Researcher: The target is a DUF5085 family protein from Lactococcus, possibly just one domain, and the binder is an 80-residue minibinder.

Target sequence: MKLEPRQLSLHNVIQFSAELDKSKPWFEQIDEAGEYFKKILMSNGYYTSGPVVFSYNPENVDSSLNIMTTIGNKVEILEDSLEHFGFIENFMVDTDYWYRHFDITEEIPYKAIEEQINSQNKKINAIYHVILKFYGETMLDLYYDVEEI

Starting design: NDYSRDFEVEAKDDRFIIYFKGEEFDYYSSKSEKLKEEFKELMKLSIKELLELRDKYENEDESKKEYLKVIRLAIIFKSQ

The predicted pose of the binder on its target:
């Protein structure tokens, strides 16, 4: 696998934990949850400014799904509406392990990528997926948050 | 200088290597040699022509599934 250095930098992130119905295709569930999340934020007076990003590792049985996006406005008046969500003012992943997945109809090679990262004495902490859309086509940018073993 | 790699494709055992605007990308496909030539021809088309081709093949025939995938790939690269 060709893995490259990249940086993911997001400001004013709102995030929430979500559940997956593992009996259904998981990406469509996440994409729909992300779009619904943006609608909820907008109906509560927030301006969503960035992509939907999710963290999930299907190779880790303990992995939970977290969905996030960015807001562009100050939340001084509406801070009570954030009590059920996590807020991160500055979110950063600086990694040597970036992978672009062009075709969401094909399986993401999570196992092959993990084997390559582990072979370099690194452990995966999280996998951040940026959802990118162009003319109705969707691709994913994967940012691996890793630590030295 | 236009001598740089603006667009090239190489097929390997399990992937295309796509050189585009001075960068290199891997697209994994088990049928890469046949699809490589189809992808090269698709990249000569405009985005409008690619969208029309996607509409033609999207709802018609399972036998064209692999061709549809390289149409979609071309749309992504033409959007960059």
């Amino acid at each position: 696998m060709k893995l490259e250095p990249r940086q993911l930098s997001l400001h004013n992130v709102i995030q929430f934990s979500a559940e997956l119905d593992k009996s259904k295709p998981w990406f469509e569930q996440i994409d729909e949850a992300g779009e619904y999340f943006k609608k909820i934020l907008m109906s509560n007076g927030y301006y969503t400014s960035g992509p939907v990003v999710f963290s999930y590792n299907p190779e880790n049985v303990d992995s939970s799904l977290n969905i996030m996006t960015t807001i562009g406005n100050k939340v001084e008046i509406l801070e009570d509406s954030l009590e059920h969500f996590g807020f991160i003012e500055n979110f950063m992943v600086d990694t040597d392990y970036w992978y672009r997945h062009f075709d969401i109809t094909e399986e993401i090679p999570y196992k092959a990528i993990e084997e390559q990262i582990n072979s370099q004495n690194k452990k995966i902490n999280a996998i951040y997926h940026v959802i990118l859309k162009f003319y109705g086509e969707t691709m994913l940018d994967l940012y691996y948050d890793v630590e030295e073993i | 200088n236009d001598y740089s790699r603006d667009f090239e494709v190489e097929a390997k055992d399990d992937r295309f290597i796509i050189y585009f605007k001075g960068e290199e990308f891997d697209y994994y496909s088990s049928k890469s040699e046949k699809l490589k030539e189809e992808f090269k021809e698709l990249m000569k088309l405009s985005i409008k022509e690619l969208l029309e081709l996607r509409d033609k093949y999207e709802n018609e025939d399972e036998s064209k599934k692999e061709y549809l995938k390289v149409i979609r790939l071309a749309i992504i690269f033409k959007s960059q």

What is the site like?

Modeller: It spans strands and loops, mixing the target's hydrophobic F102, F134, Y135 and M139 with charged residues such as R100, D103, E106 and E137. All structures and binding effects here are computed, with no experimental measurement behind them.

Researcher: Take R to K at position 72, in the binder's third helix. The arginine forms a salt bridge with the target's E137. Is the predicted effect on affinity positive, negative or null?

Modeller: Negative. Lysine still touches E137 but loses the bridge, although the binder's K69 gains one to D103. Arginine's longer reach probably matters.

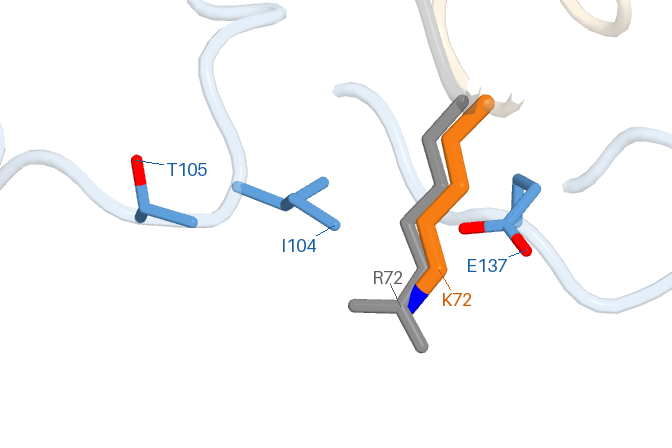
R to K at position 72 near the target's T105 and E137, with the old side chain gray, the new one orange and target residues blue. Only one of the repeated predictions is pictured each time, with dashes for its possible hydrogen bonds; the text follows the consensus of the predictions, so the two can differ.

Researcher: In the starting design's third strand, D26 only grazes the target's K2 and F102. Is D to Y at position 26 likely to harm binding?

Modeller: Yes, likely very harmful. No reliable binding pose emerges. The ring may be hard to accommodate, but the contacts don't settle it.

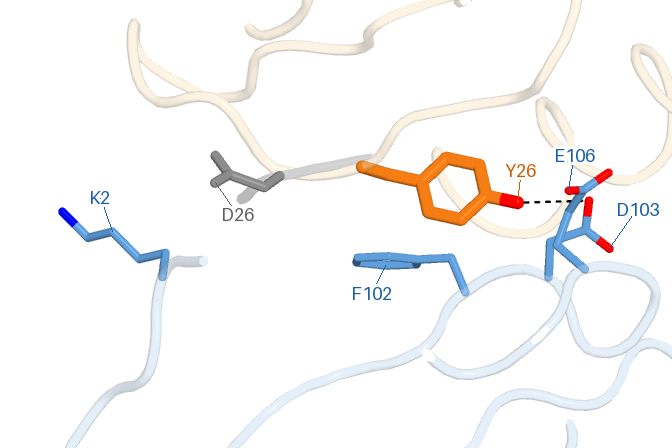
D to Y at position 26, with the target's K2 and F102.

Researcher: Next come E to W at position 24, D to F at 26, Y to W at 28 and I to M at 47. In the target, E24 bridges to K2, D26 grazes K2 and F102, Y28 touches M1, and I47, from the second helix, meets Y135. Does this variant outperform the start?

Modeller: No, it is predicted to underperform badly, with no dependable pose. Crowding the third strand with aromatics could contribute, but no mutation is isolated.

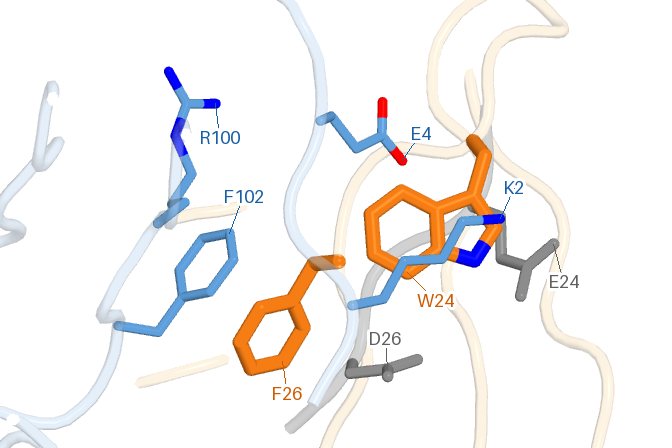
E to W at position 24 and D to F at 26, with the target's K2 and F102.

Researcher: Consider F to L at position 25, Y to L at 28, L to V at 51 and R to I at 72. The old residues contact the target's F102, M1, Y135 and E137, respectively. Harmful or helpful?

Modeller: Very harmful, the predictions suggest, and the placement becomes uncertain. Shrinking hydrophobic side chains while removing a salt bridge plausibly leaves too little grip.

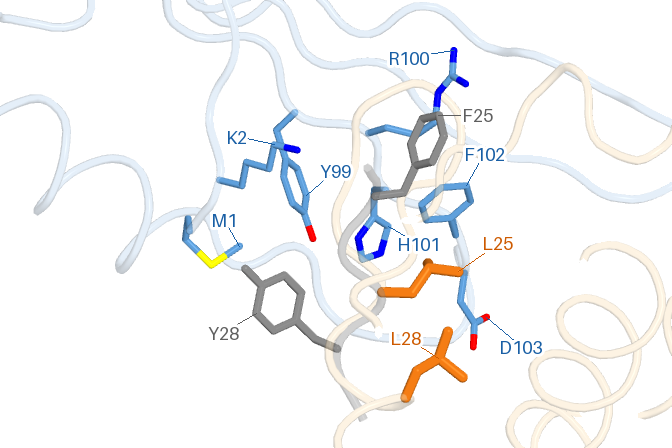
Y to L at position 28 and F to L at 25, laid onto the earlier pose near the target's M1 and F102.

Researcher: The binder's I75, in the third helix, rests against the target's Y135 and E137. What is the expected effect on affinity of I to Q at position 75?

Modeller: Strongly negative, with no credible pose. A polar amide is probably a poor replacement for hydrocarbon against the tyrosine ring.

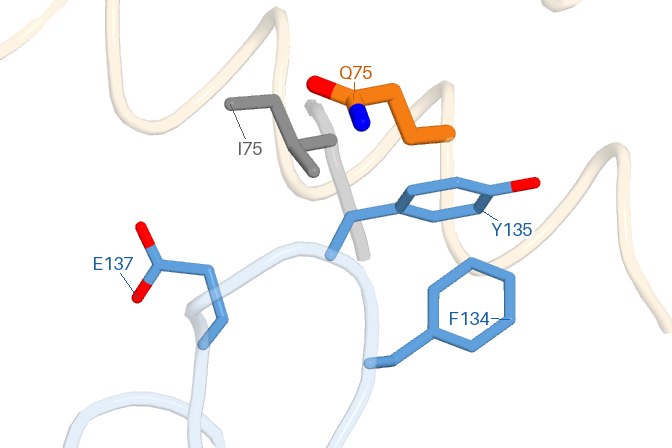
I to Q at position 75, with the target's F134, Y135 and E137.

Researcher: The binder's terminal Q80 just brushes the target's R100, F134 and M139. Is Q to M at position 80 likely to hurt binding?

Modeller: No, it likely helps, and this becomes the best design so far. Methionine settles against F102, F134 and M139, its flexible nonpolar chain presumably suiting that patch. The binder's I76 also reaches F134 and E23 bridges to R6, while Y27 and L73 leave F102.

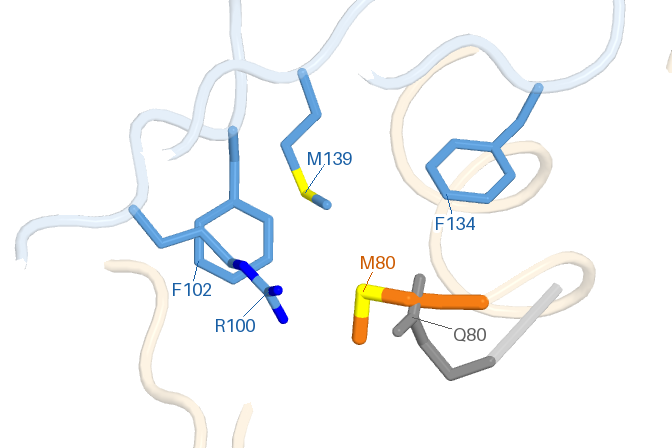
Q to M at position 80, with the target's F102, F134 and M139.

Researcher: With M80 kept, take F to Y at position 25, whose ring lies against the target's F102. Does it outperform the best design so far?

Modeller: No, it is predicted to do far worse. Tyrosine retains F102 and adds contact with R100, but makes no hydrogen bond to the target. An unpartnered hydroxyl might be the cost.

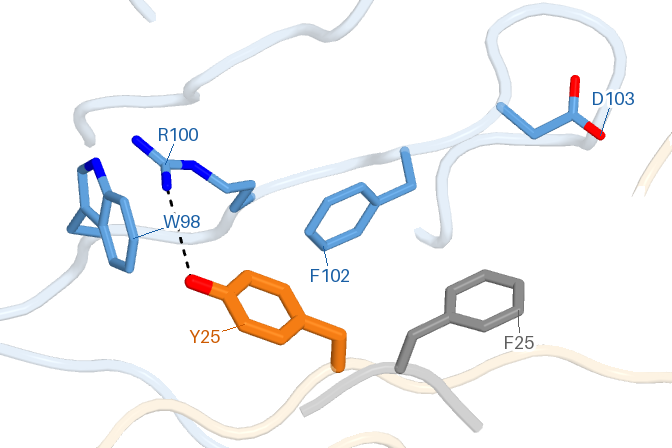
F to Y at position 25, with the target's R100 and F102.

Researcher: S79 ends the binder's third helix, against the target's F134 and Y135. Is S to A at position 79 harmful or helpful?

Modeller: Harmful, by prediction, so serine stays. Alanine touches the same rings, leaving the loss unexplained.

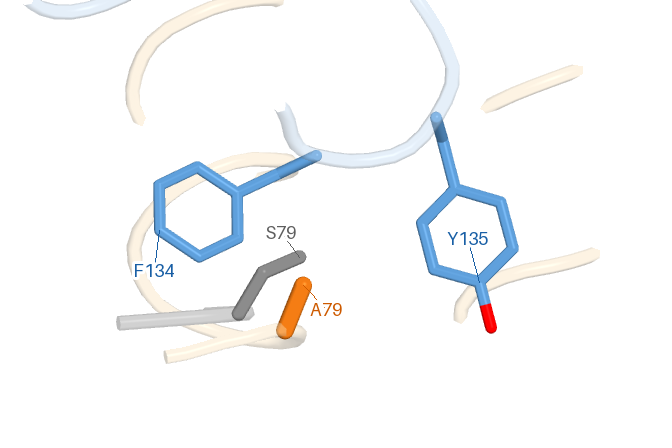
S to A at position 79, with the target's F134 and Y135.

Researcher: Now E to D at position 23, D to I at 26, K to P at 48 and E to K at 58. Only E23, in the third strand, steadily contacts the target, bridging to R6 and R100 and touching W98 and F102. What is the computed effect on affinity?

Modeller: Positive, and all are carried forward. D23 keeps the bridges, though it leaves the rings and sits near the like-charged E4. The others remain out of contact, so the source of the gain is unclear.

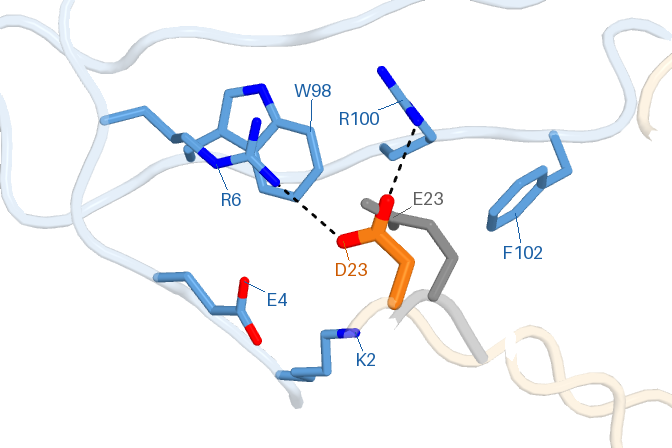
E to D at position 23, with the target's E4, R6 and R100.

Researcher: Take D to P at position 23, R to Q at 54, R to Y at 72 and F to L at 77. D23 pairs with the target's R6 and R100, both binder arginines pair with E137, and F77 touches F102. Is this likely to damage binding?

Modeller: Yes, likely severely, and no trustworthy pose remains. Losing those charge pairs is a plausible cause, and proline generally disrupts strands.

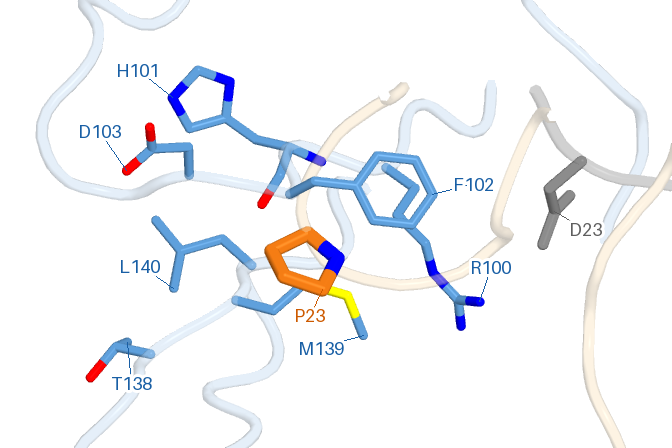
D to P at position 23, laid onto the earlier pose near the target's R100 and F102.

Researcher: What about F to L at position 16, F to Y at 25 and K to Y at 64? Only F25 has a steady target contact, with F102. Does this beat the best design so far?

Modeller: Yes, it is predicted to, and takes its place. Y25 keeps F102 and hydrogen-bonds to the target's E106, while L16 and Y64 make no steady contact. Finding a partner for the hydroxyl may explain the contrast with tyrosine alone, but the surrounding sequence differs too.

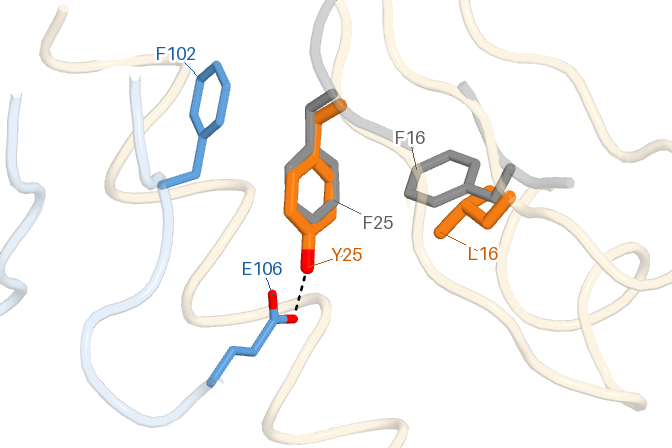
F to Y at position 25 and F to L at 16, with the target's F102 and E106.

Researcher: Next are L to E at position 51, R to K at 54 and S to L at 79. All the old residues meet the target's Y135, R54 through a backbone hydrogen bond. R54 also pairs with E137, and S79 touches F134. Harmful or helpful?

Modeller: Very harmful in the model, which finds no convincing pose. Charge beside the ring, lost arginine geometry or extra bulk could each contribute.

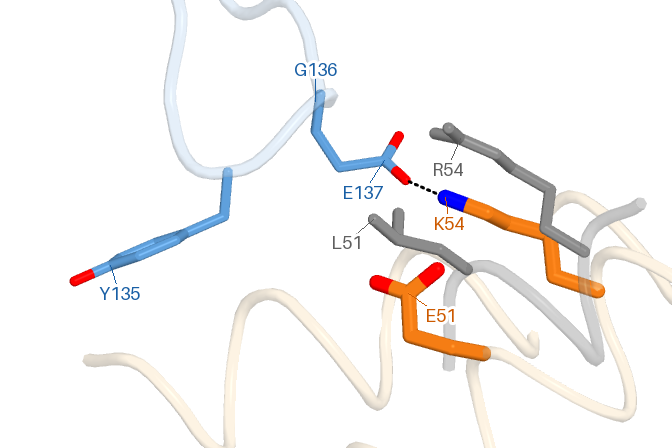
R to K at position 54 and L to E at 51, with the target's Y135 and E137.

Researcher: K34, in the binder's first helix, has no lasting target contact. How is K to Q at position 34 expected to affect affinity?

Modeller: The predicted effect is about null, probably because glutamine also stays off the interface. Lysine is retained.

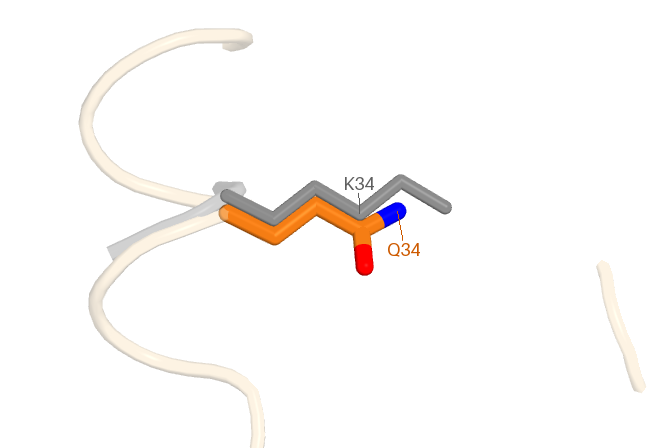
K to Q at position 34, with no target residue near enough to draw.

Researcher: Consider D to L at position 23, Y to L at 25, R to K at 72 and F to M at 77. In the target, D23 now pairs with R100, Y25 with E106, and R72 with D103 and E137, while D23, Y25 and F77 touch F102. Is binding likely to suffer?

Modeller: Yes, likely a great deal. L23, L25 and M77 all touch F102, but those polar pairings vanish. Nonpolar contact seemingly cannot replace them.

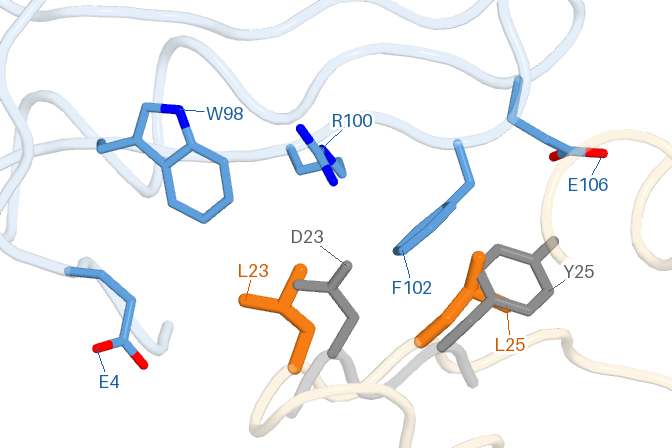
D to L at position 23 and Y to L at 25, with the target's R100, F102 and E106.

Researcher: Take D to E at position 23, I to N at 26 and M to Q at 80. D23 bridges to the target's R100, I26 has no steady contact, and M80 lies against R100, F102, F134 and M139. Does this outperform the best design so far?

Modeller: No, it is computed to fall far short. E23 lacks the bridge and approaches the target's E4. Q80 hydrogen-bonds to R100 but leaves both phenylalanines, which fits methionine's earlier benefit without isolating it.

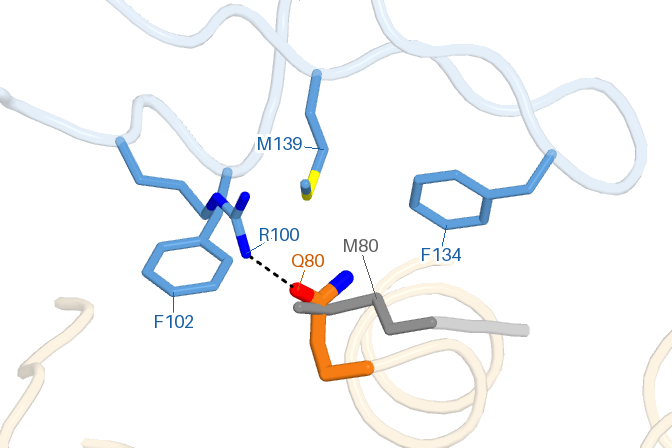
M to Q at position 80, with the target's R100, F102, F134 and M139.

Researcher: K69, in the binder's third helix, forms salt bridges with the target's D103 and E106. Is K to A at position 69 harmful or helpful?

Modeller: Predicted to be very harmful. Alanine makes no steady contact, and the binder also loses the D23 bridge to R100 and the Y25 bond to E106. Lysine probably anchors this acidic loop and steadies the neighbouring contacts.

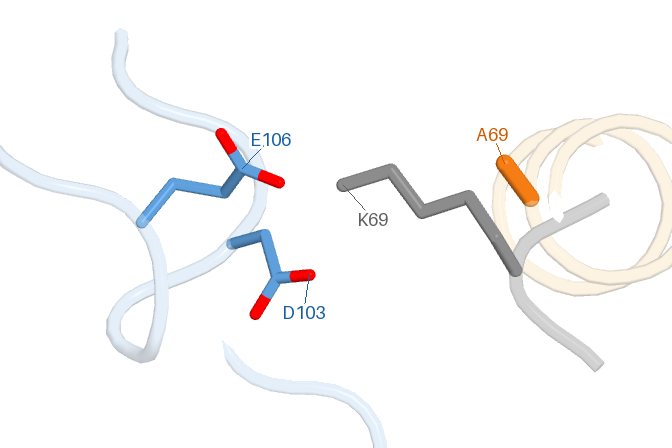
K to A at position 69, with the target's D103 and E106.

Researcher: Now D to W at position 23, Y to L at 25, F to L at 77 and S to I at 79. D23 and Y25 pair with the target's R100 and E106 and, like F77, touch F102. S79 meets F134 and Y135. What is the modelled effect on affinity?

Modeller: Strongly negative. W23 and L25 touch F102 but lose the polar pairings, and L77 loses contact. I79 keeps both rings, yet the binder's I75 leaves Y135 and M80 leaves F134, perhaps through crowding.

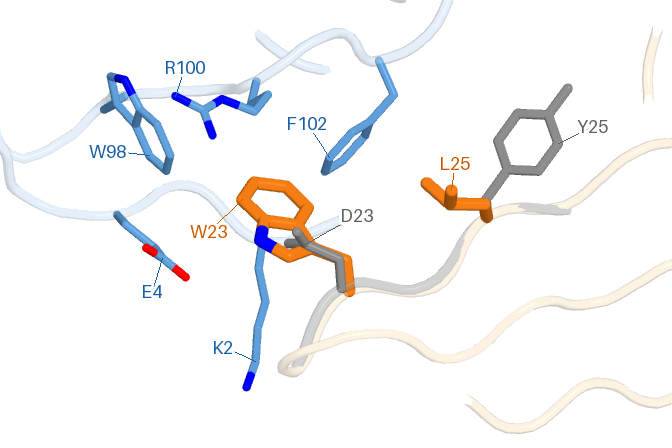
D to W at position 23 and Y to L at 25 near the target's W98, R100 and F102, with the old binder laid onto the new pose.

Researcher: Take E to W at position 24, I to D at 47, I to R at 75 and F to M at 77. Both isoleucines contact the target's Y135, F77 touches F102, and E24 now merely skims it. Is this likely to harm binding?

Modeller: Yes, likely greatly, with no well-defined pose. Charges replacing the hydrophobic cover of Y135 are a plausible cause.

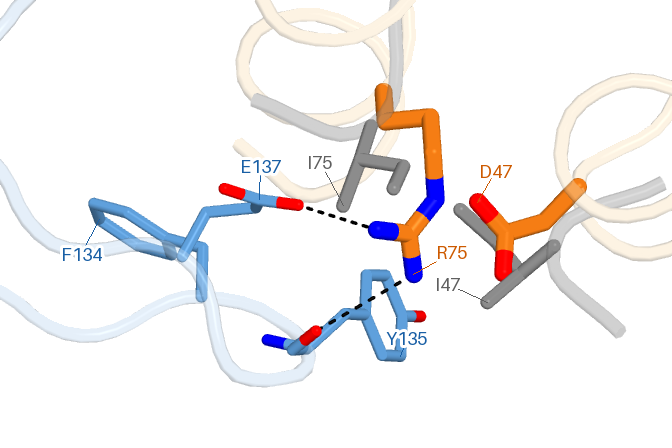
I to R at position 75 and I to D at 47, with the target's F134, Y135 and E137.

Researcher: Consider V to A at position 9, Y to R at 19, F to L at 77 and S to A at 79. V9 and Y19, in the first two strands, lack steady target contacts. F77 touches F102, and S79 meets F134 and Y135. Does this outperform the best design so far?

Modeller: Yes, it is predicted to, and all are kept. A79 retains its contacts, while A9, R19 and L77 have no steady ones. The binder's Y25 switches its hydrogen bond from E106 to R100, and D23 regains R6. That rearrangement may help, but no mutation earns individual credit, and A79 alone was unfavorable earlier.

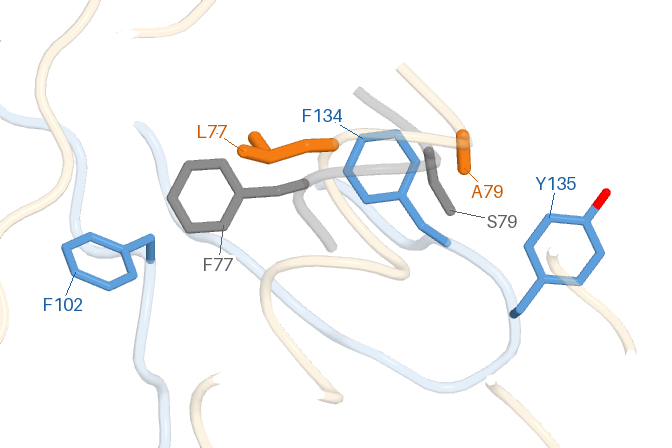
S to A at position 79 and F to L at 77, with the target's F102, F134 and Y135.

Researcher: Which design is best overall?

Modeller: That variant, predicted to bind far better than the start, with a confidently modelled interface.

Final design: NDYSRDFEAEAKDDRLIIRFKGDEYIYYSSKSEKLKEEFKELMKLSIPELLELRDKYKNEDESYKEYLKVIRLAIILKAM

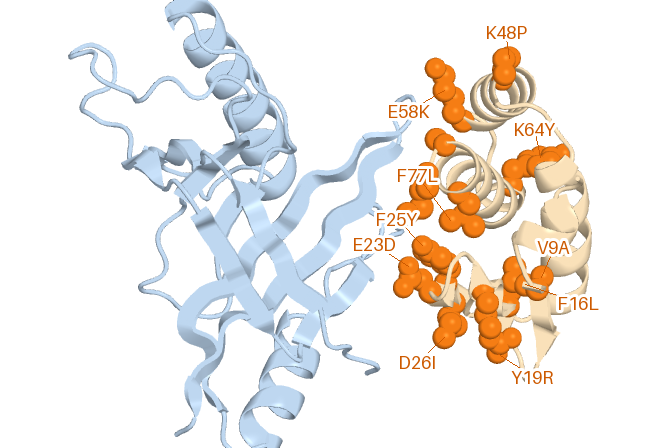
The final complex, with the target pale blue, the binder pale orange and side chains changed from the start as orange spheres.

Researcher: What does this target want from a binder?

Modeller: The predictions favor hydrophobic cover bordered by matched charges. The binder's I47, L51 and I75 cover the target's Y135, while I76 and M80 meet F134 and M139. Position 79 appears to suit a small residue, and Y25 and Y27 supply rings against F102.

Around these, the favored designs place K69 against the target's D103 and E106, R54 and R72 against E137, and D23 against R6 and R100. The clearest support from single mutations is for K69, R72, I75 and M80.

The predictions argue against polar or charged replacements for the residues covering Y135, lysine at 72, aromatics at 26, and trading salt bridges for hydrophobic bulk. They favor tyrosine at 25 only in designs where it hydrogen-bonds to the target.